Q: The target is RipA, an HTH-type transcriptional regulator from Actinomycetes: MRGRGYFGRERRGHDQHRAEEAEDRPTVVRSFQARGALLRALCAILQADPGDRRTLAELGRHVGASGRTLSRLFRSDLGMTFPQWRTQLRLHHALILLTGRTPVTAVAHRCGWSSTSAFIEVFRRTFGHTPGSHPAG

The starting binder is a nanobody, numbered sequentially along its chain: QVQLVETGGGLVQAGGSLRLSCATSGFTLNIILSGWYRQAPGKERELVASISLYGNIKYADSVKGRFTISRDNAKNTISLEMNSLKPDDTAVYYCNIKELFNIGVDNWGQGTQVTVSS

Modelled complex:
Amino acid sequence: MRGRGYFGRERRGHDQHRAEEAEDRPTVVRSFQARGALLRALCAILQADPGDRRTLAELGRHVGASGRTLSRLFRSDLGMTFPQWRTQLRLHHALILLTGRTPVTAVAHRCGWSSTSAFIEVFRRTFGHTPGSHPAG
Amino acid sequence: QVQLVETGGGLVQAGGSLRLSCATSGFTLNIILSGWYRQAPGKERELVASISLYGNIKYADSVKGRFTISRDNAKNTISLEMNSLKPDDTAVYYCNIKELFNIGVDNWGQGTQVTVSS
């Protein structure tokens, strides 16, 4: 069985990966620019609220990508996992709060840690000193 | 604004070596990914090597085994050691960094020319 009007359909029709179809151009060119837009949108959400506890899949629904896609983008484009990146973002936000003299327990909570001791340990490993000994600005 | 200054380019014979260096002025704690890109005339800029904050390294297939990227956080420099150079490595080499808070903002140096003669 075969032919145009009947089965014999060459693979997935010409529109898929034919490179020149209207929407397919963004697919081919979507390498770094489209990926950059997805990462920027996700990062803006978390910069506005570093304590946001949504999963990567939940955040992905806001920016129009699956959690699996975003996980690959973090590894391929940033060289780290989403949890690693989120931890860095939260720690840097903590630096800002500590400069403003926010108490260490409140800093941990605002930055998304449920355990102040866990926050202190991660902070110390990253910056080489405890949050309590961080110079006020 | 982060500034990036590349040095170490030049003319070298095929099979030779060069070491590129990139000086960064800015906060090293904010830099999450550092890399070297290259662009030959008429071609798109392509990734050569990158190194993340956590030490994950990526190389273009065409340079694996010949090039080595490294980062010195104390000196705020990113280096690319290039060995066994080929004429196809001829390009302008650019340093690039990505910052934690400005992921979509590209930070490029002015570039350094590498020319490999046969």
């Amino acid at each position: 069985m075969r032919g145009r009007g009947y089965f014999g359909r060459e693979r997935r029709g010409h529109d898929q990966h034919r490179a020149e179809e209207a929407e397919d151009r963004p697919t081919v060119v979507r390498s770094f620019q489209a990926r950059g837009a997805l990462l920027r949108a996700l990062c803006a959400i978390l910069q506005a609220d570093p304590g946001d506890r949504r999963t990567l899949a939940e955040l992905g629904r806001h920016v129009g990508a699956s959690g699996r896609t975003l996980s690959r983008l973090f590894r391929s484009d940033l060289g780290m996992t989403f949890p690693q990146w989120r931890t860095q973002l939260r720690l840097h936000h903590a630096l800002i709060l500590l400069t403003g003299r926010t108490p260490v327990t409140a800093v941990a909570h605002r930055c998304g840690w449920s355990s102040t001791s866990a926050f202190i340990e991660v902070f110390r490993r990253t910056f080489g000193h405890t949050p309590g000994s961080h110079p006020a600005g | 604004q982060v500034q990036l200054v590349e040095t170490g380019g030049g003319l070298v014979q095929a099979g030779g070596s060069l070491r590129l260096s990139c000086a960064t002025s800015g906060f090293t704690l904010n830099i999450i990914l550092s890399g070297w890109y290259r662009q030959a005339p008429g071609k798109e800029r392509e990734l050569v090597a990158s190194i993340s904050l956590y030490g994950n390294i990526k190389y273009a297939d065409s340079v694996k085994g010949r090039f080595t990227i490294s980062r010195d956080n104390a000196k705020n420099t990113i280096s690319l050691e290039m060995n066994s150079l080929k004429p196809d490595d001829t390009a302008v080499y650019y340093c690039n960094i990505k910052e934690l808070f400005n992921i979509g903002v590209d930070n490029w140096g002015q570039g350094t020319q590498v020319t490999v003669s046969s």

Where do they meet?

A: On a mostly helical surface. The binder's CDR1 lies against target L78, M80, H92 and F127, its CDR2 against G79, M80, Q84 and Q88, and its CDR3 against C43, Q47, L78 and the stretch from W85 to H92. All structures and outcomes here are computed, not measured.

Q: Could the CDR1 swaps L29F and L33A strengthen binding?

A: Yes, the prediction improves, making this the running best. L29 had a backbone hydrogen bond to target H92 and touched F127, whereas F29 simply rests on H92. The smaller A33 still reaches target L78. The binder shifts, and its L100 trades packing on target W85 for a backbone hydrogen bond. Neither swap can be credited alone.

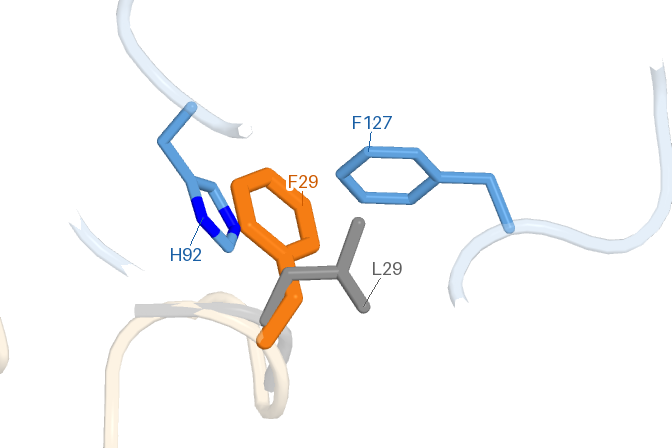
L29F beside target H92 and F127, with the old side chain gray, the new one orange and target residues blue. Throughout, dashed lines are the polar contacts of just the one model drawn; only those that persist from model to model count as bonds in the text.

Q: Would F101L and I103P, in CDR3, hurt the binder's grip?

A: No, they are predicted to improve it, and both are kept. L101 retains target Q47, L89 and H92 but loses H93, while P103 retains L39, C43 and L78 but loses F74 and W85. The benefit may lie elsewhere, since the binder resettles and its F29 gains target Q88, L91 and F127.

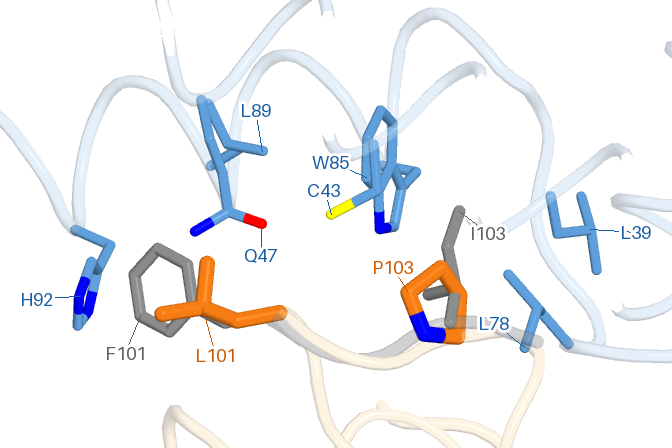
F101L and I103P among target L39, C43, Q47, L78, L89 and H92.

Q: Is a variant with G104S and V105T, in CDR3, stronger or weaker than the running best?

A: Weaker, as modelled, so it is dropped. G104's backbone hydrogen bond to target R40 gives way to serine touching G36, and V105's marginal contact with R40 disappears. The binder's F29 also slips off target Q88, L91 and F127, which may explain the decline.

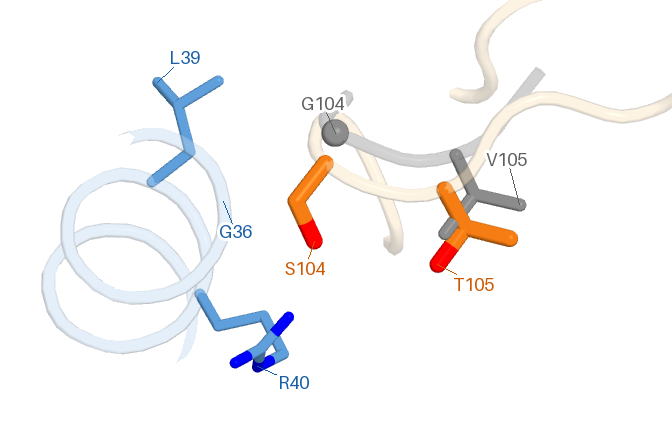
G104S and V105T near target G36, L39 and R40.

Q: Does pairing K58S in CDR2 with G104F hurt binding?

A: Yes, badly, in the prediction. Serine cannot replace K58's hydrogen bond to the backbone of target S76, and F104 leans on R40 where glycine had a hydrogen bond. As the binder moves, its A33 and K98 leave target L78, and its L100 loses the bond to W85.

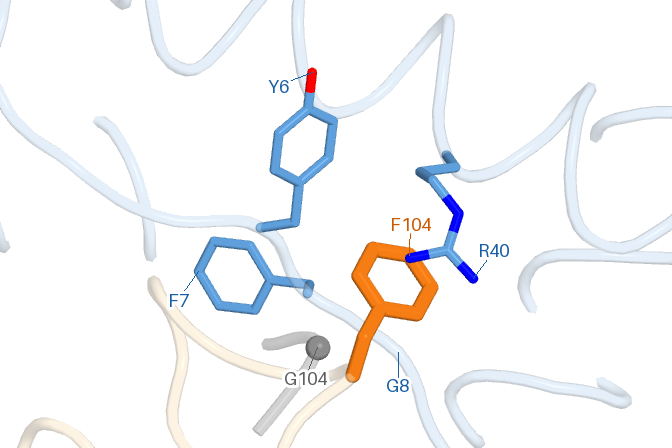
G104F with target Y6, F7, G8 and R40, the old binder laid onto the new pose.

Q: Are A33W and G104I likely to harm the interaction?

A: No, it is expected to stay about level, and the running best stands. W33 touches target L78 just as alanine did. I104 exchanges the hydrogen bond to target R40 for packing on G36 and R40. New bonds from binder K58 and K98 to the target backbone may offset losses, including L100's packing on target W85.

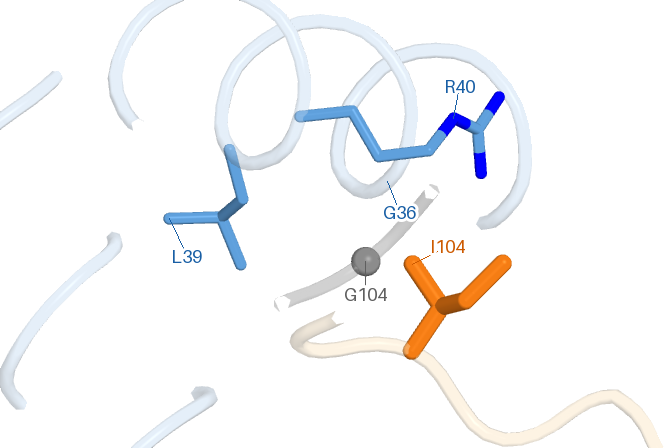
G104I beside target G36, L39 and R40.

Q: Imagine the running best with S52T and Y54R in CDR2. How would its affinity compare?

A: Predicted affinity is much lower. T52 still touches target G79 but lacks serine's hydrogen bond to its backbone. R54 keeps target M80 and Q84, without tyrosine's hydrogen bonds to Q84 and Q88. Binder L53 and N56 lose packing too, so the whole loop appears unsettled.

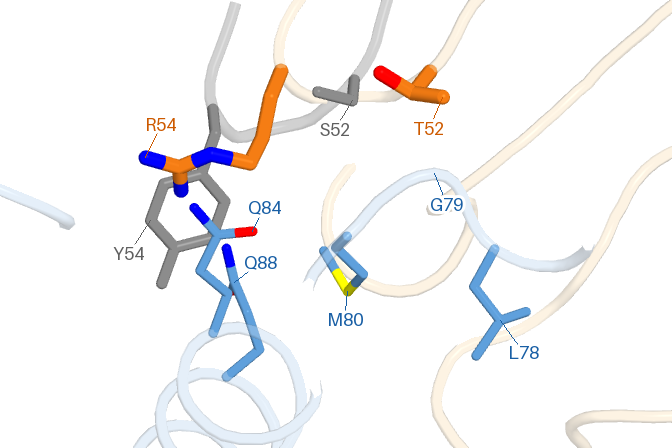
S52T and Y54R near target G79, M80, Q84 and Q88.

Q: Could S52N and P103A boost binding?

A: No, they likely reduce it. N52 hydrogen-bonds to the backbone of both target L78 and G79, but A103 touches only W85, abandoning proline's contacts with L39, C43 and L78. Leaving that hydrophobic patch plausibly costs more than the extra bond returns.

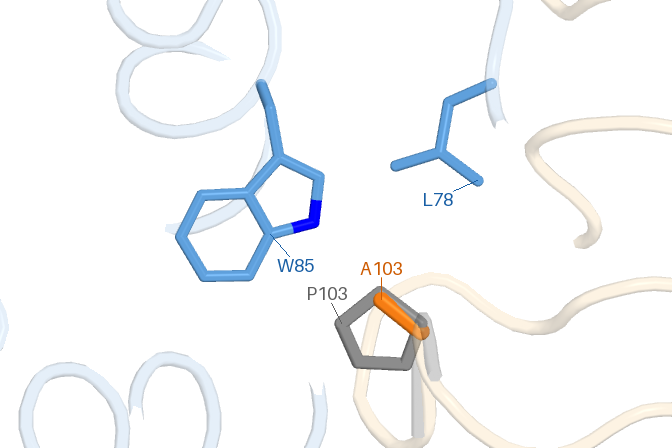
P103A with target L78 and W85, the old binder laid onto the new pose.

Q: Would L100F and L101A weaken the grip?

A: Yes, severely: the model no longer places the binder reliably. These CDR3 leucines together covered target Q47, W85, Q88, L89 and H92. Phenylalanine may crowd that surface, or alanine may leave a gap.

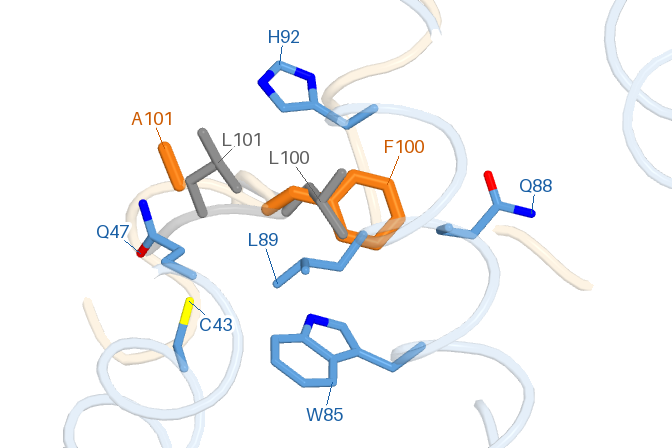
L100F and L101A near target Q47, W85, Q88, L89 and H92, the variant laid onto the earlier pose.

Q: With L53F in CDR2 and D106T in CDR3, is the binder stronger or weaker?

A: Far weaker, by the prediction. F53 meets target Q88 as leucine did, and T106 grazes target F32, where aspartate had no stable contact. The likelier cost is indirect, as the binder moves and its F29 loses target Q88, L91 and F127.

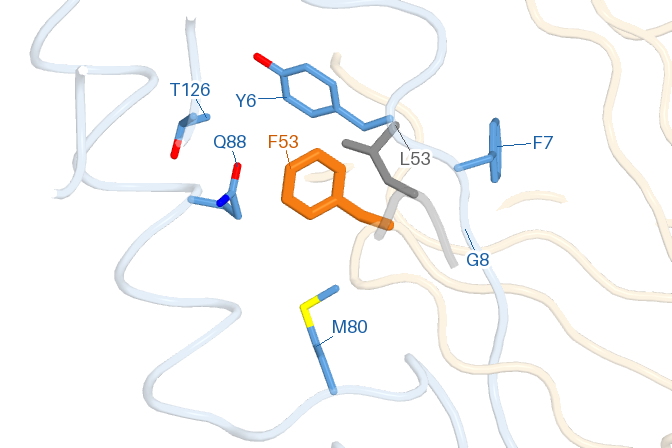
L53F with target M80, Q88 and T126, the old binder laid onto the new pose.

Q: Do F29L and N56Y hurt binding?

A: Yes, computed binding falls. The ring of F29 spanned target Q88, L91, H92, T126 and F127, while the smaller leucine reaches only the last two. In CDR2, Y56 stays against target G79 but gives up asparagine's hydrogen bond to its backbone. Either loss could matter.

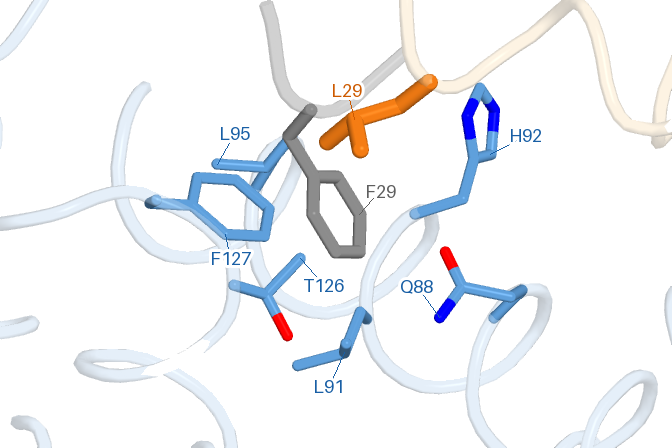
F29L among target Q88, L91, H92, T126 and F127.

Q: Are F29Y and G104K likely to damage the interaction?

A: Yes, the predicted loss is large, and no dependable complex emerges. Tyrosine may force a hydroxyl into the largely nonpolar patch around target L91 and F127. Lysine may be repelled by target R40, which glycine's backbone had bonded.

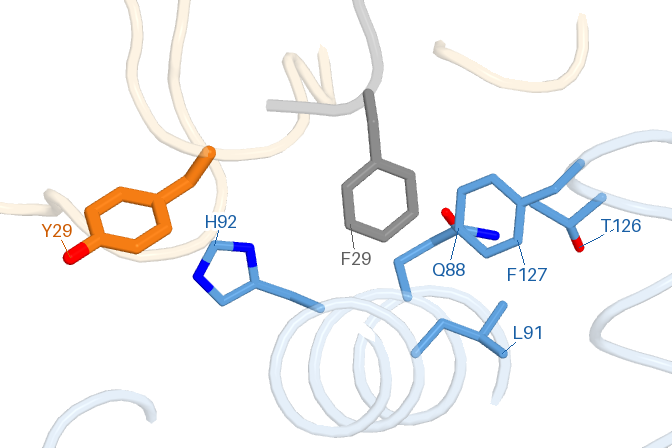
F29Y near target L91, H92 and F127, the variant laid onto the earlier pose.

Q: Suppose the running best gains Y54P and G104S. What happens to affinity?

A: Predicted affinity rises, giving a new running best. P54 still packs against target M80 and Q84, so tyrosine's hydrogen bonds look dispensable here. S104 replaces the bond to target R40 with contacts to G36 and L39. The gain may come from new hydrogen bonds between binder K98 and the backbone of target D77, and between the backbone of binder L101 and target Q47. G104S also featured in the weaker third step, so its partner swap evidently matters.

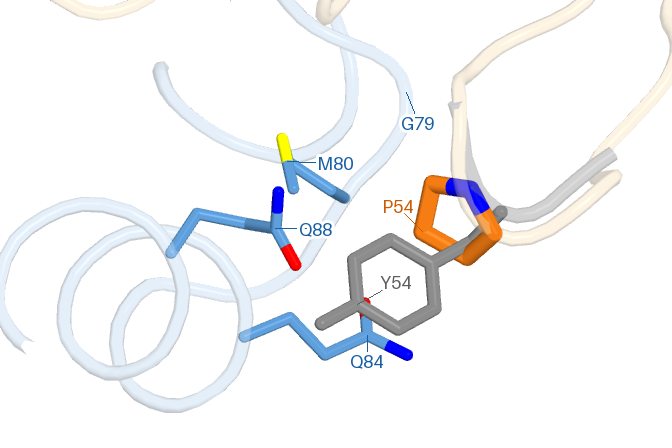
Y54P beside target G79, M80, Q84 and Q88.

Q: Could L53H and S104K improve binding?

A: No, the prediction is far worse, with no trustworthy placement. Histidine brings polarity where leucine lay against target Q88, and lysine puts a long, charged chain where serine sat by G36 and L39. Both variants with lysine here fare this way, though each carries another swap.

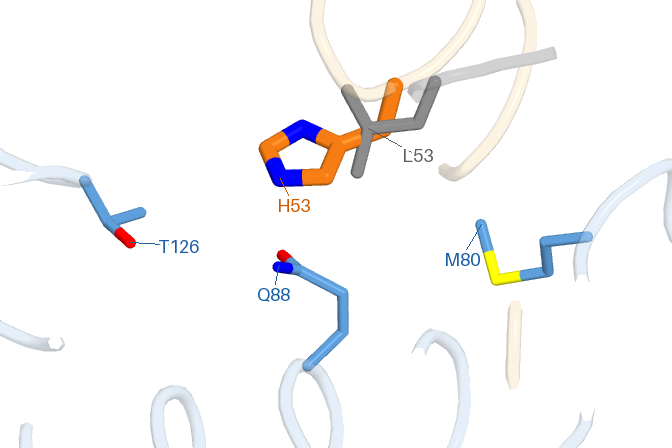
L53H near target M80, Q88 and T126.

Q: Would I32M in CDR1, together with L100G, loosen the grip?

A: Yes, greatly, and the modelled position again becomes uncertain. I32 lay on target L78 and M80, which flexible methionine may fit less well. Glycine removes the side chain that covered target W85, Q88, L89 and H92, probably the larger loss.

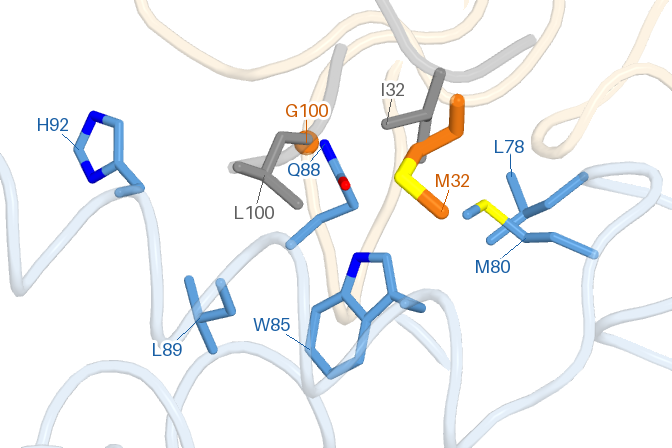
I32M and L100G near target L78, M80, W85, L89 and H92, the variant laid onto the earlier pose.

Q: Do K58S and L101R make a stronger binder or a weaker one?

A: A much weaker one, as computed. K58 only brushed target R75 and S76, and serine makes no lasting contact. R101 still packs on target Q47 and H92, but the backbone bond to Q47 goes, as does binder K98's bond to target D77. Both K58S variants do poorly, though that swap is never isolated.

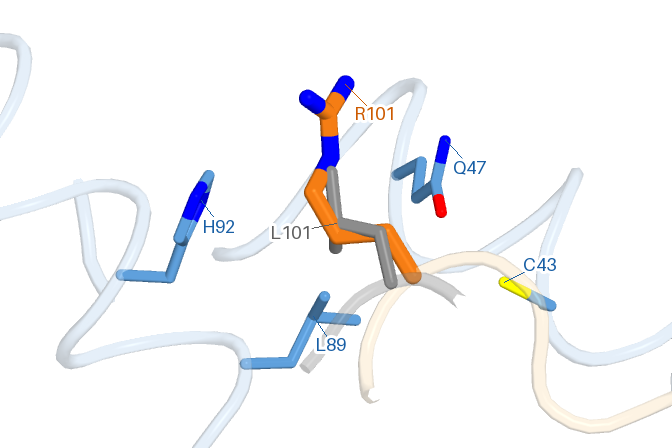
L101R among target C43, Q47, L89 and H92.

Q: Which design is best overall?

A: The one from step twelve, carrying L29F, L33A, Y54P, F101L, I103P and G104S. It is predicted to bind far better than the start, with a confidently modelled interface: QVQLVETGGGLVQAGGSLRLSCATSGFTFNIIASGWYRQAPGKERELVASISLPGNIKYADSVKGRFTISRDNAKNTISLEMNSLKPDDTAVYYCNIKELLNPSVDNWGQGTQVTVSS

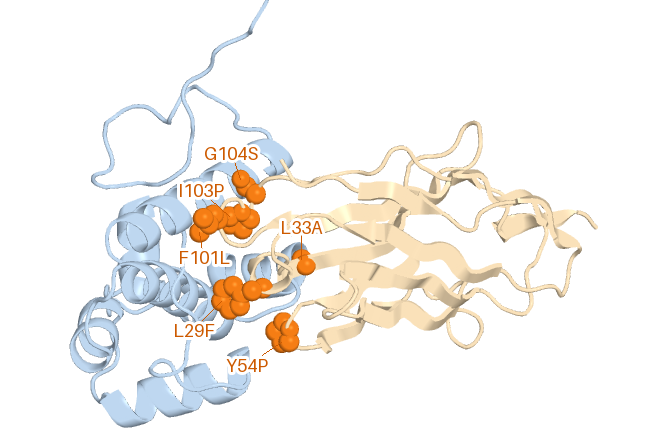
The final complex, with the target pale blue, the binder pale orange and changed side chains as orange spheres.

Q: What does this target want from a binder?

A: The predictions favor nonpolar side chains of the right size: phenylalanine at binder position 29 against target L91, H92 and F127, leucines at 100 and 101 across Q47 and the W85 to H92 stretch, and proline at 103 on C43 and L78. Binder I32 and A33 also cover target L78, L53 meets Q88, and a compact P54 suffices against M80 and Q84. Binder S52, N56 and K98 supply hydrogen bonds to the target backbone at G79 and D77, while a small serine suits position 104.

The predictions disfavor positive charge at binder positions 54, 101 and 104, resizing L100, replacing L53 or K58, and changes that pull F29 off its patch. Because the swaps come in pairs, each preference remains an inference.